Designing an antibody Fv against a cupin

The target was a cupin from Armatimonadota, possibly a single domain of the protein.

Target sequence: MDAKAYCWTDVEEDSPIALLTRRKIQGEQILLANVRLTEGCHVALHQHVSEQMAILVTGHVRWTIGADGDPAQYQLEMRGGEVLHLPSLIWHGVDALADTHFIDVLSPPGAMGVDSQKS

Starting Fv, with each chain numbered sequentially: VH: EVQLVESGGGLVQPGGSLRLSCAASGFSINHSQIHWVRQAPGKGLEWVAYIAVDGGLTYYADSVKGRFTISADTSKNTAYLQMNSLRAEDTAVYYCARVPFGGPETGGPDYYWGQGTLVTVSS VL: DIQMTQSPSSLSASVGDRVTITCRASQSISSLLAWYQQKPGKAPKLLIYSANKLQSGVPSRFSGSRSGTDFTLTISSLQPEDFATYYCQQQHRFPFTFGQGTKVEIK

Predicted structure:
């Protein structure tokens, strides 16, 4: 398998939910996602097997960490330049308090939270 | 079966108040985004308000900011639109709508709309 | 706020015709555009989301496309049940503005 260079503008964009666009690059062990949220975007609580690093490039968000109804559930706010480490299967959700740009890293590759967001 | 049922419409004088209800069944509003959209008689659709219930976020159209308040009661699985300082131009059928949450791969449920409730603001 | 300019305001067509309706956004909305169908006395029904994704249960004669800030709804072969009013809605930024609508009438 050879090295491959990418340019984000050549990567297909999708919009799995309102207020959100994403471009994905998938390797064998790592999924890299370039995600943009506009203010008011809500990603409901979810979990996934993949460990995630959520790299906040610019913007302002409020995370909800912990399962629905869990008394240990808490919130935290993050701004550009900060990174959140999300261990495997931790429940998490996010609200964009301003226009926000994430680079998300998932290992192993798998469905992201926005792909499993059901009513 | 997913349903949204609006109620609380009626005739009201300018400056009056009404509270619209959007009762949900077949899903929990706690994990949903609920919108209010209105349509004046013979006119097009106008987005009014939004709530992300479990995120606590609300947004409003400029035409209703400061006069309308969207809220939810998860124990009753119901969203509300409190409308104050009503004006003649608020006369419309008011729909509540749920935006389905799921990616293209999931084929998520349809956007569900209620049947609408008529609000008439007239002296 | 993002203005959605929809055209035409109305059109007359016959069963079997190809129908094209356009919306232009006043600024970039990426692909965050939905198309709705509304029949008299009924709530709107979602046809297309994400500019070109067909909602479940919607016939394949409906399709959507995007070129920059210009969006198109196409009905490849108009059927009797397609006589309705069609609306676009941007979902990129609050407020979620609609186009003014296009009424498709029987010729």
């Amino acid at each position: 398998m050879d090295a491959k260079a990418y340019c984000w503008t050549d990567v297909e964009e999708d919009s799995p939910i309102a207020l959100l666009t994403r471009r994905k690059i998938q390797g064998e062990q790592i999924l890299l996602a370039n995600v943009r949220l506009t203010e008011g975007c809500h990603v409901a609580l979810h979990q996934h097997v993949s460990e995630q690093m959520a790299i906040l490039v610019t913007g302002h968000v409020r995370w909800t960490i912990g399962a629905d109804g869990d008394p240990a559930q808490y919130q935290l706010e993050m701004r550009g330049g900060e990174v959140l480490h999300l261990p495997s299967l931790i429940w998490h959700g996010v609200d964009a308090l301003a226009d926000t740009h994430f680079i998300d890293v998932l290992s192993p590759p798998g469905a992201m939270g926005v792909d499993s967001q059901k009513s | 079966e997913v349903q949204l049922v609006e109620s609380g419409g009626g005739l009201v004088q300018p400056g009056g108040s009404l509270r619209l209800s959007c009762a949900a069944s077949g899903f929990s509003i706690n994990h949903s985004q609920i919108h209010w959209v209105r349509q004046a008689p013979g006119k097009g659709l106008e987005w009014v308000a939004y709530i992300a219930v479990d995120g606590g976020l609300t947004y409003y159209a400029d035409s209703v900011k400061g006069r309308f308040t969207i809220s939810a009661d998860t124990s009753k699985n119901t969203a509300y639109l409190q409308m104050n300082s009503l004006r003649a131009e608020d006369t419309a059928v008011y729909y509540c709508a749920r935006v389905p949450f799921g990616g293209p791969e999931t084929g998520g449920p349809d956007y569900y709309w209620g049947q609408g409730t008529l609000v008439t603001v007239s002296s | 706020d993002i203005q959605m300019t929809q055209s035409p305001s109305s059109l007359s067509a016959s069963v079997g015709d190809r129908v094209t309706i356009t919306c232009r956004a006043s600024q970039s909305i990426s692909s965050l555009l939905a198309w709705y169908q509304q029949k008299p006395g009924k709530a709107p029904k979602l046809l297309i989301y994400s500019a070109n994704k067909l909602q479940s249960g919607v016939p394949s004669r409906f399709s959507g496309s995007r070129s920059g800030t210009d969006f198109t709804l196409t009905i490849s072969s108009l059927q009797p049940e397609d006589f309705a009013t069609y609306y676009c809605q941007q979902q990129h930024r609050f407020p979620f503005t609609f186009g003014q609508g296009t009424k498709v009438e029987i010729k």

All structures and outcomes here were computed rather than measured, with the effect of each mutation inferred from a prediction of the interface.

Variant 1. Heavy-chain P100K with light-chain R93F and F94M sharply decreased predicted affinity. In CDR-L3, Arg93 had formed a salt bridge with target Asp99, and Phe94 had lain against target Leu19 and Gly40; heavy-chain Pro100 had no stable contact. Phenylalanine cannot replace that charge pair, but the variant could not be placed reliably and no mutation could be singled out.

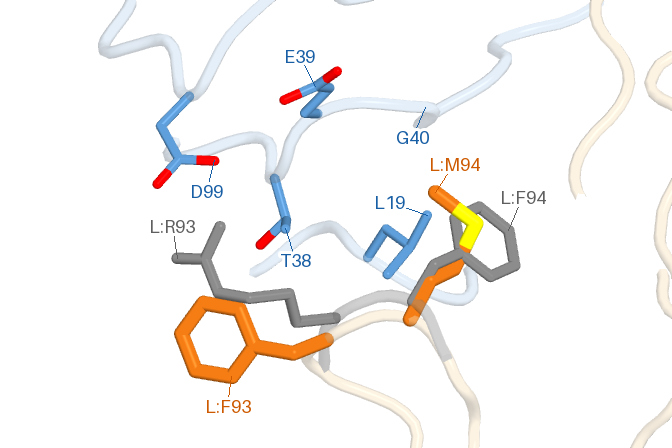
Light-chain R93F and F94M near target Leu19, Gly40 and Asp99, with old side chains gray, new ones orange and target residues blue. Only one of the repeated predictions is pictured each time, with dashes for its possible hydrogen bonds; some don't hold up in repeat predictions, and the text doesn't count them.

Variant 2. Heavy-chain A52Y with light-chain L32V and F94M also produced a large decrease in predicted affinity. Ala52 had rested against target His42, and Leu32 against target Ser15, Ala18, Leu19 and Thr21. Tyrosine may have been too bulky for the alanine's place, although no dependable model of the complex emerged to check this.

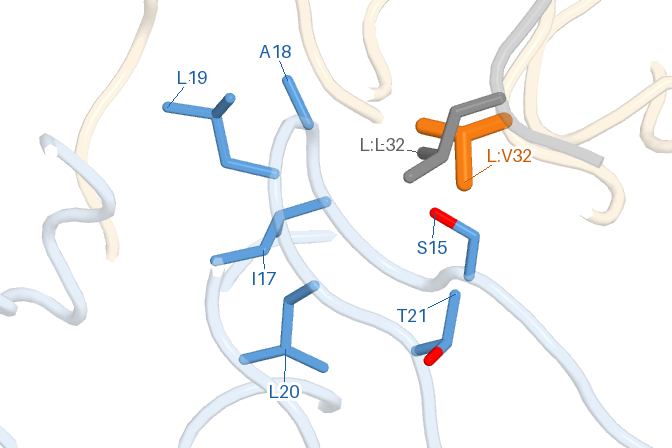
Light-chain L32V beside target Ser15, Ala18, Leu19 and Thr21.

Variant 3. With heavy-chain Y50F and D54R and light-chain L32P, predicted affinity fell steeply. In CDR-H2, Tyr50 had only grazed target Gly40 and His42, while Asp54 had hydrogen-bonded to His42. The mutations removed a hydroxyl, reversed a charge and constrained CDR-L1 all at once, and the resulting binding mode was uncertain.

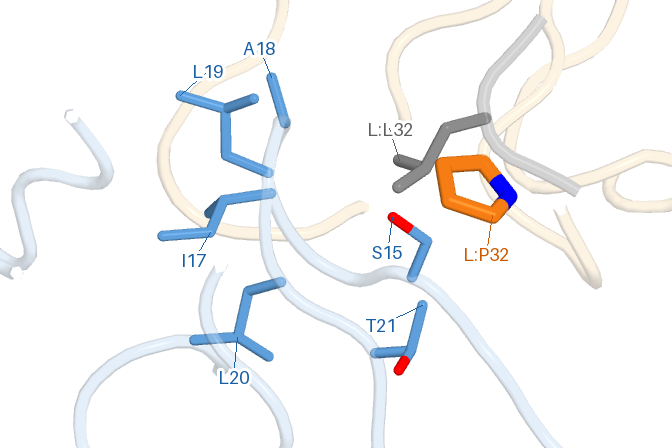
Light-chain L32P beside target Ser15, Ala18, Leu19 and Thr21.

Variant 4. Heavy-chain P100R with light-chain L32P and Q91E increased predicted affinity, and this became the parent sequence. Pro32 retained contact with target Ser15 and Thr21, Glu91 kept the backbone hydrogen bond to target Leu19, and Arg100 found no stable partner. Light-chain Ser31 gained a bond to target Glu13, while heavy-chain Glu105 no longer sat near the like-charged target Asp115. Either shift may have helped, despite hydrogen bonds lost by heavy-chain Tyr59 and Arg98, but no single mutation could be credited.

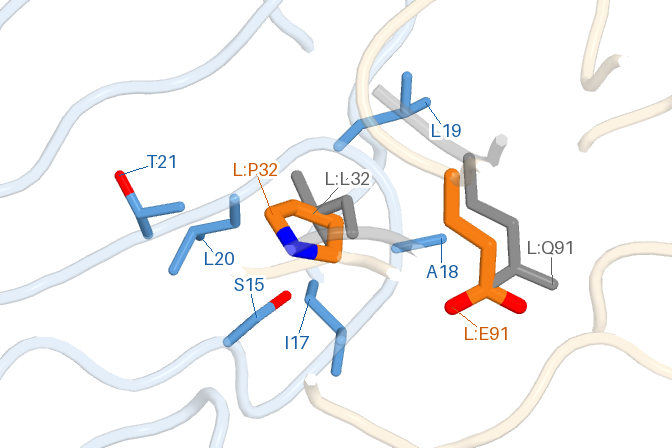
Light-chain L32P and Q91E along target Ser15, Ala18, Leu19 and Thr21.

Variant 5. Combining heavy-chain H31W with light-chain R93M and F94W greatly decreased predicted affinity. His31, in CDR-H1, had hydrogen-bonded to target Asp68. Two bulky tryptophans arrived together with the loss of the charge on Arg93, and without a trustworthy structure their effects were inseparable.

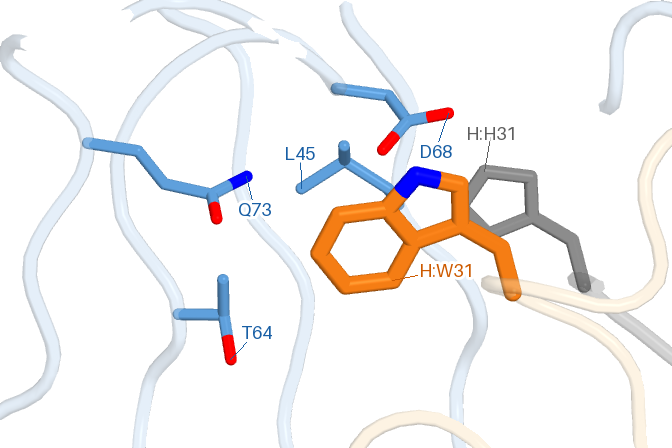
Heavy-chain H31W near target Leu45 and Asp68.

Variant 6. Light-chain R93I alone caused a large decrease in predicted affinity. Isoleucine still packed against target Thr38 but could not form the salt bridge to Asp99. Heavy-chain Asp54 also ended up near the similarly charged target Asp95. Position 93 therefore seemed to need its positive charge, which may partly account for variants 1 and 5.

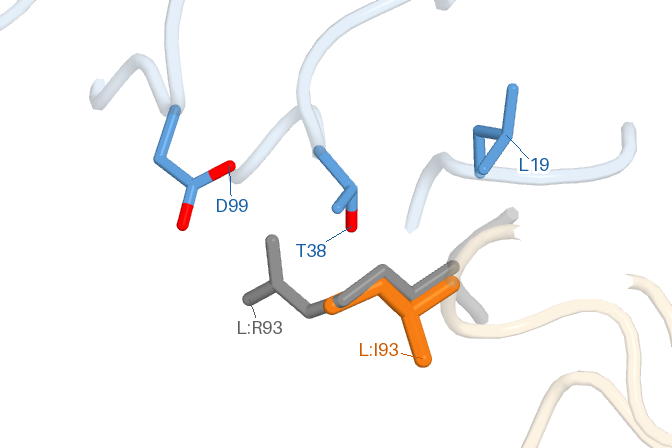
Light-chain R93I beside target Thr38 and Asp99.

Variant 7. Heavy-chain D54S increased predicted affinity and was carried into the parent sequence. Serine gave up the aspartate's hydrogen bond to target His42, but heavy-chain Gln33 and Tyr50 gained bonds to the backbone of His42 and Gly40, and Leu57 reached target Leu97. A small neutral residue probably let CDR-H2 settle without bringing negative charge toward target Asp95.

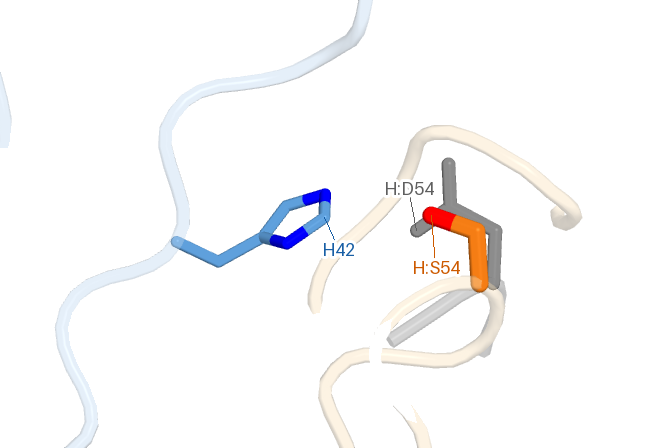
Heavy-chain D54S next to target His42.

Variant 8. Heavy-chain F101M left predicted affinity essentially unchanged and was not kept. In CDR-H3, the phenylalanine had packed against target Ile17, Val43, Ala44, Val114 and Gln117, whereas methionine only brushed Ile17 and Gln117. The extensive aromatic contact was apparently dispensable, as was a backbone bond from heavy-chain Gly102 to Gln117 that also disappeared.

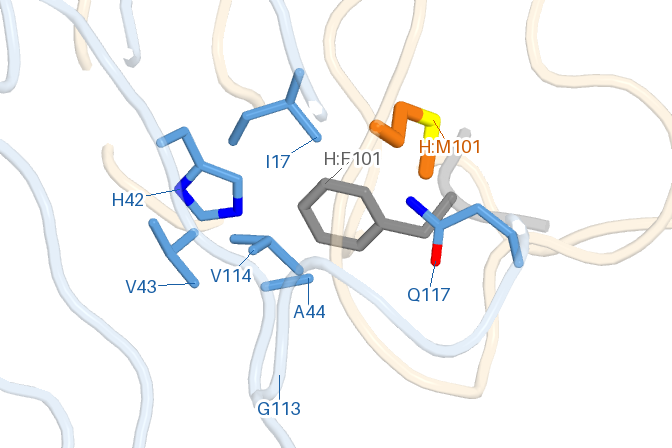
Heavy-chain F101M among target Ile17, Val43, Ala44, Val114 and Gln117.

Variant 9. Light-chain F94L made little difference to predicted affinity, so the parent sequence stood. Leucine kept the contact with target Leu19 and lost that with Gly40, while heavy-chain Tyr50 moved against Leu19. A smaller hydrophobic side chain seemed adequate here.

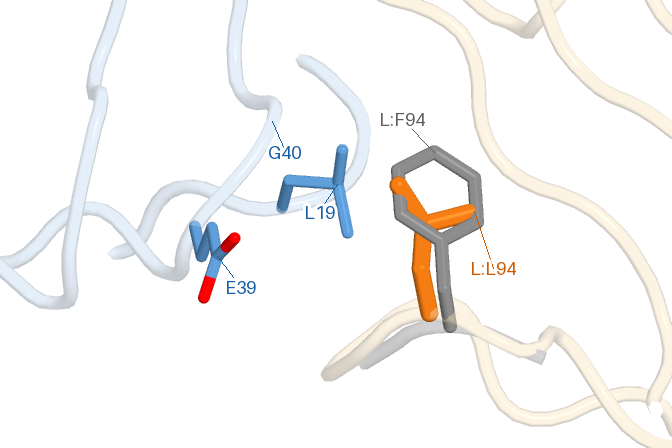
Light-chain F94L facing target Leu19 and Gly40.

Variant 10. Heavy-chain L57H decreased predicted affinity. Leucine had packed against target Gly40 and Leu97; histidine instead hydrogen-bonded to target Asp95, and heavy-chain Tyr59 lost its packing against target Glu39. The new polar bond apparently did not repay the lost nonpolar contact.

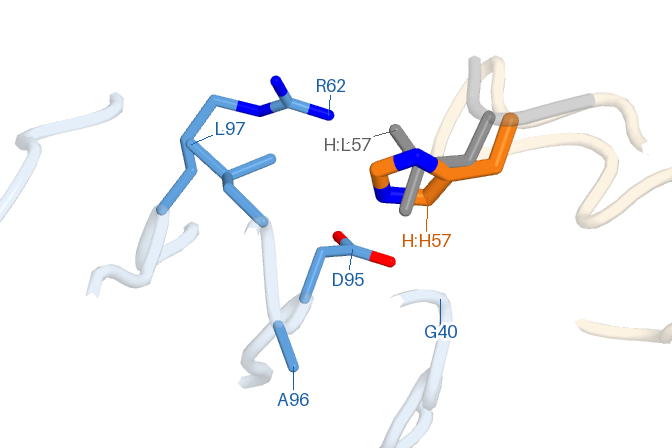
Heavy-chain L57H near target Gly40, Asp95 and Leu97.

Variant 11. Heavy-chain R100V lowered predicted affinity. Arginine had only skimmed target Lys118 and Ser119, and valine made no lasting contact, so direct interactions explained little. The branched valine may have altered the shape of CDR-H3.

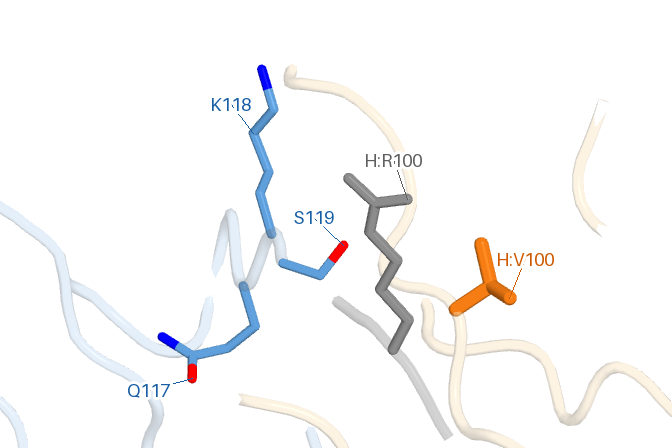
Heavy-chain R100V near target Lys118 and Ser119.

Variant 12. With heavy-chain Y59M, predicted affinity decreased. In the parent sequence, tyrosine hydrogen-bonded to target Glu39 and packed against Glu39 and Gly40. Methionine kept only the Glu39 packing, suggesting that the ring and its hydroxyl suited this edge of the site. New contacts from heavy-chain Arg100 to target Ser15, Pro16 and Ile17 did not compensate.

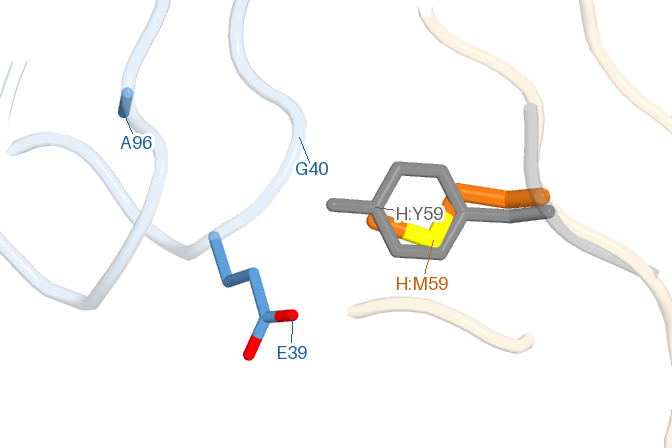
Heavy-chain Y59M beside target Glu39 and Gly40.

Variant 13. Heavy-chain N30D and Y59R with light-chain R93Q decreased predicted affinity severely, leaving no credible docked arrangement. Asn30 had hydrogen-bonded to target Asp68, which an aspartate would tend to repel. The variant also gave up Tyr59 and Arg93, each of which had been costly to replace alone.

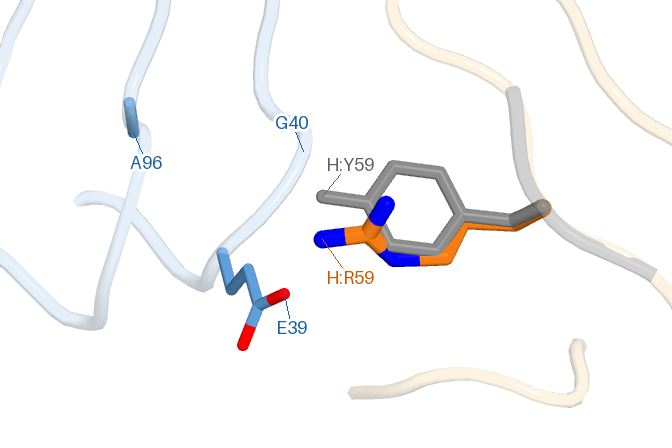
Heavy-chain Y59R, laid onto the parent's pose, near target Glu39 and Gly40.

Variant 14. Light-chain K53N, E91T and H92S together brought a large decrease in predicted affinity. Lys53, in CDR-L2, had formed a salt bridge with target Glu12, while Glu91 and His92 had bonded through their backbones to target Leu19 and Thr38. Losing the charge pair or reshaping CDR-L3 could have been responsible; the model was too uncertain to say.

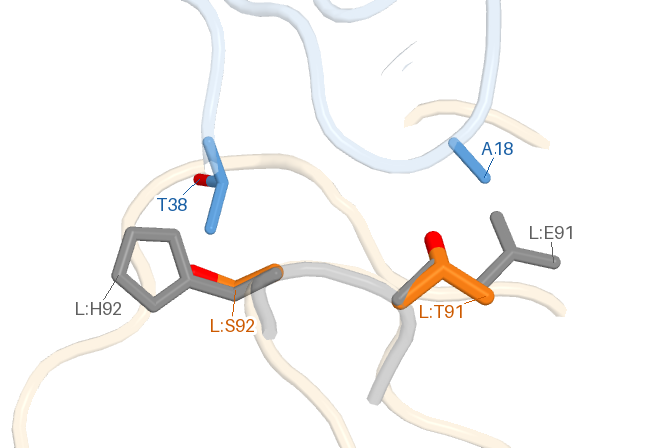
Light-chain E91T and H92S by target Ala18 and Thr38.

Variant 15. Heavy-chain H31N, V99T and F101M increased predicted affinity, and all three entered the parent sequence. Asn31 lost the histidine's bond to target Asp68, kept its packing on Leu45 and made a backbone hydrogen bond to His42. Thr99 had no stable contact and Met101 touched only lightly, yet heavy-chain Gly103 gained backbone bonds to target Gly113 and Asp115, and Arg100 bonded to the backbone of Pro16. Since F101M had been neutral alone, the gain probably required at least one of the other mutations.

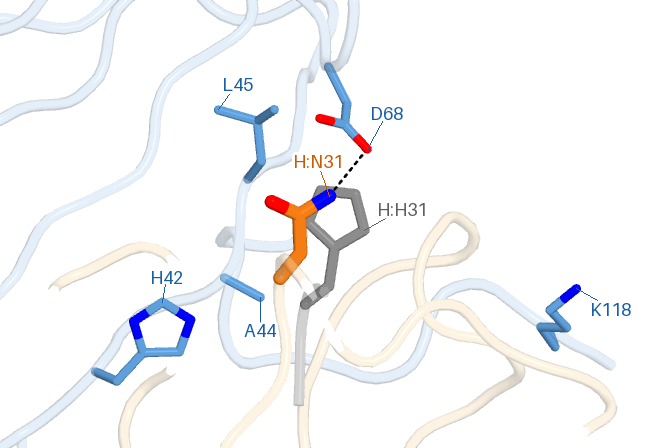
Heavy-chain H31N near target His42, Leu45 and Asp68.

Variant 16. Heavy-chain Q33K strongly decreased predicted affinity. Like glutamine, lysine packed against target His42 and bonded to its backbone, but heavy-chain Tyr50 and Tyr59 lost their hydrogen bonds to target Gly40 and Glu39, and Asn31 left Leu45. The longer, charged side chain may have unsettled its neighbors.

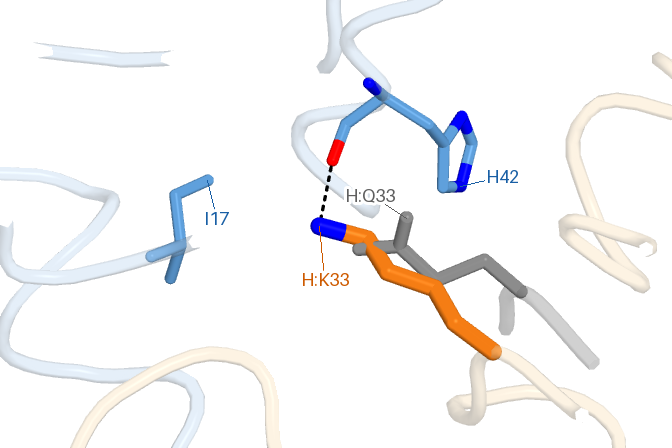
Heavy-chain Q33K next to target Ile17 and His42.

Variant 17. Light-chain S30P had no appreciable effect on predicted affinity and was not retained. Serine had made only glancing contact with target Glu13 and Thr21. Proline packed against Thr21, while light-chain Phe94 lost contact with target Gly40, in what looked like an even exchange.

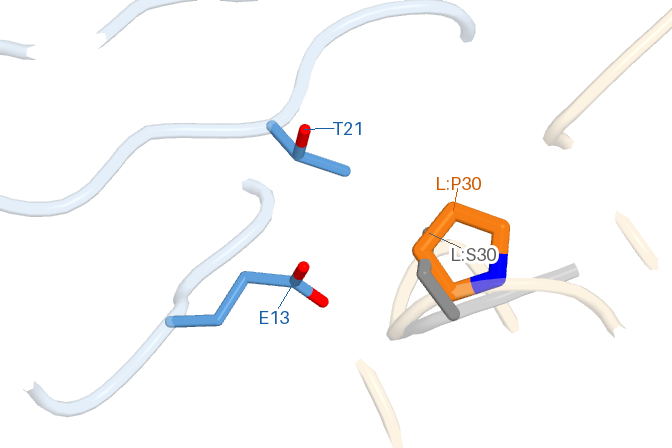
Light-chain S30P near target Glu13 and Thr21.

The best design was variant 15, with a confidently modelled interface and a predicted affinity far above that of the starting Fv. It carried heavy-chain H31N, D54S, V99T, P100R and F101M, and light-chain L32P and Q91E.

Final sequence: VH: EVQLVESGGGLVQPGGSLRLSCAASGFSINNSQIHWVRQAPGKGLEWVAYIAVSGGLTYYADSVKGRFTISADTSKNTAYLQMNSLRAEDTAVYYCARTRMGGPETGGPDYYWGQGTLVTVSS VL: DIQMTQSPSSLSASVGDRVTITCRASQSISSPLAWYQQKPGKAPKLLIYSANKLQSGVPSRFSGSRSGTDFTLTISSLQPEDFATYYCQQEHRFPFTFGQGTKVEIK

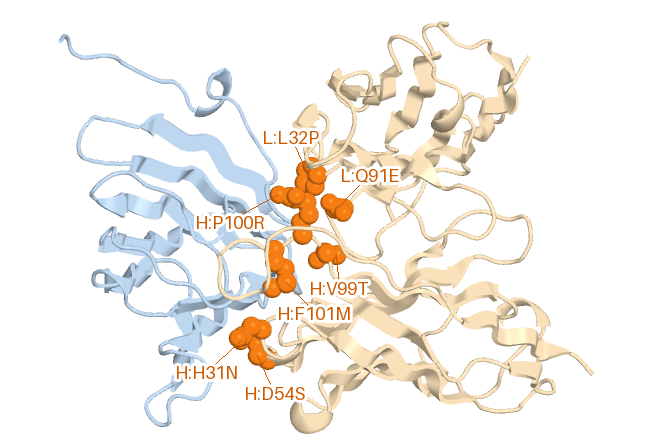
The final complex, with the target pale blue, the Fv pale orange and side chains that differ from the start as orange spheres.

The predictions favored a binder that met the target's acidic residues with positive charge from the light chain. Arg93 against target Asp99 had the clearest support; Lys53 with Glu12 and framework Arg66 with Glu13 also formed salt bridges, but were not tested alone. Light-chain Phe94 and Phe96 covered target Leu19, with leucine also acceptable at position 94.

Around target Glu39 to His42, the predictions favored neutral heavy-chain side chains: glutamine at 33, a small serine at 54, a hydrophobic leucine at 57 and tyrosine at 59. In CDR-H3, arginine was preferred to valine at 100, and position 101 needed no aromatic ring. The changes to avoid were removing the charge at light-chain 93, placing lysine at heavy-chain 33, and trading the packing of heavy-chain Leu57 for a polar bond.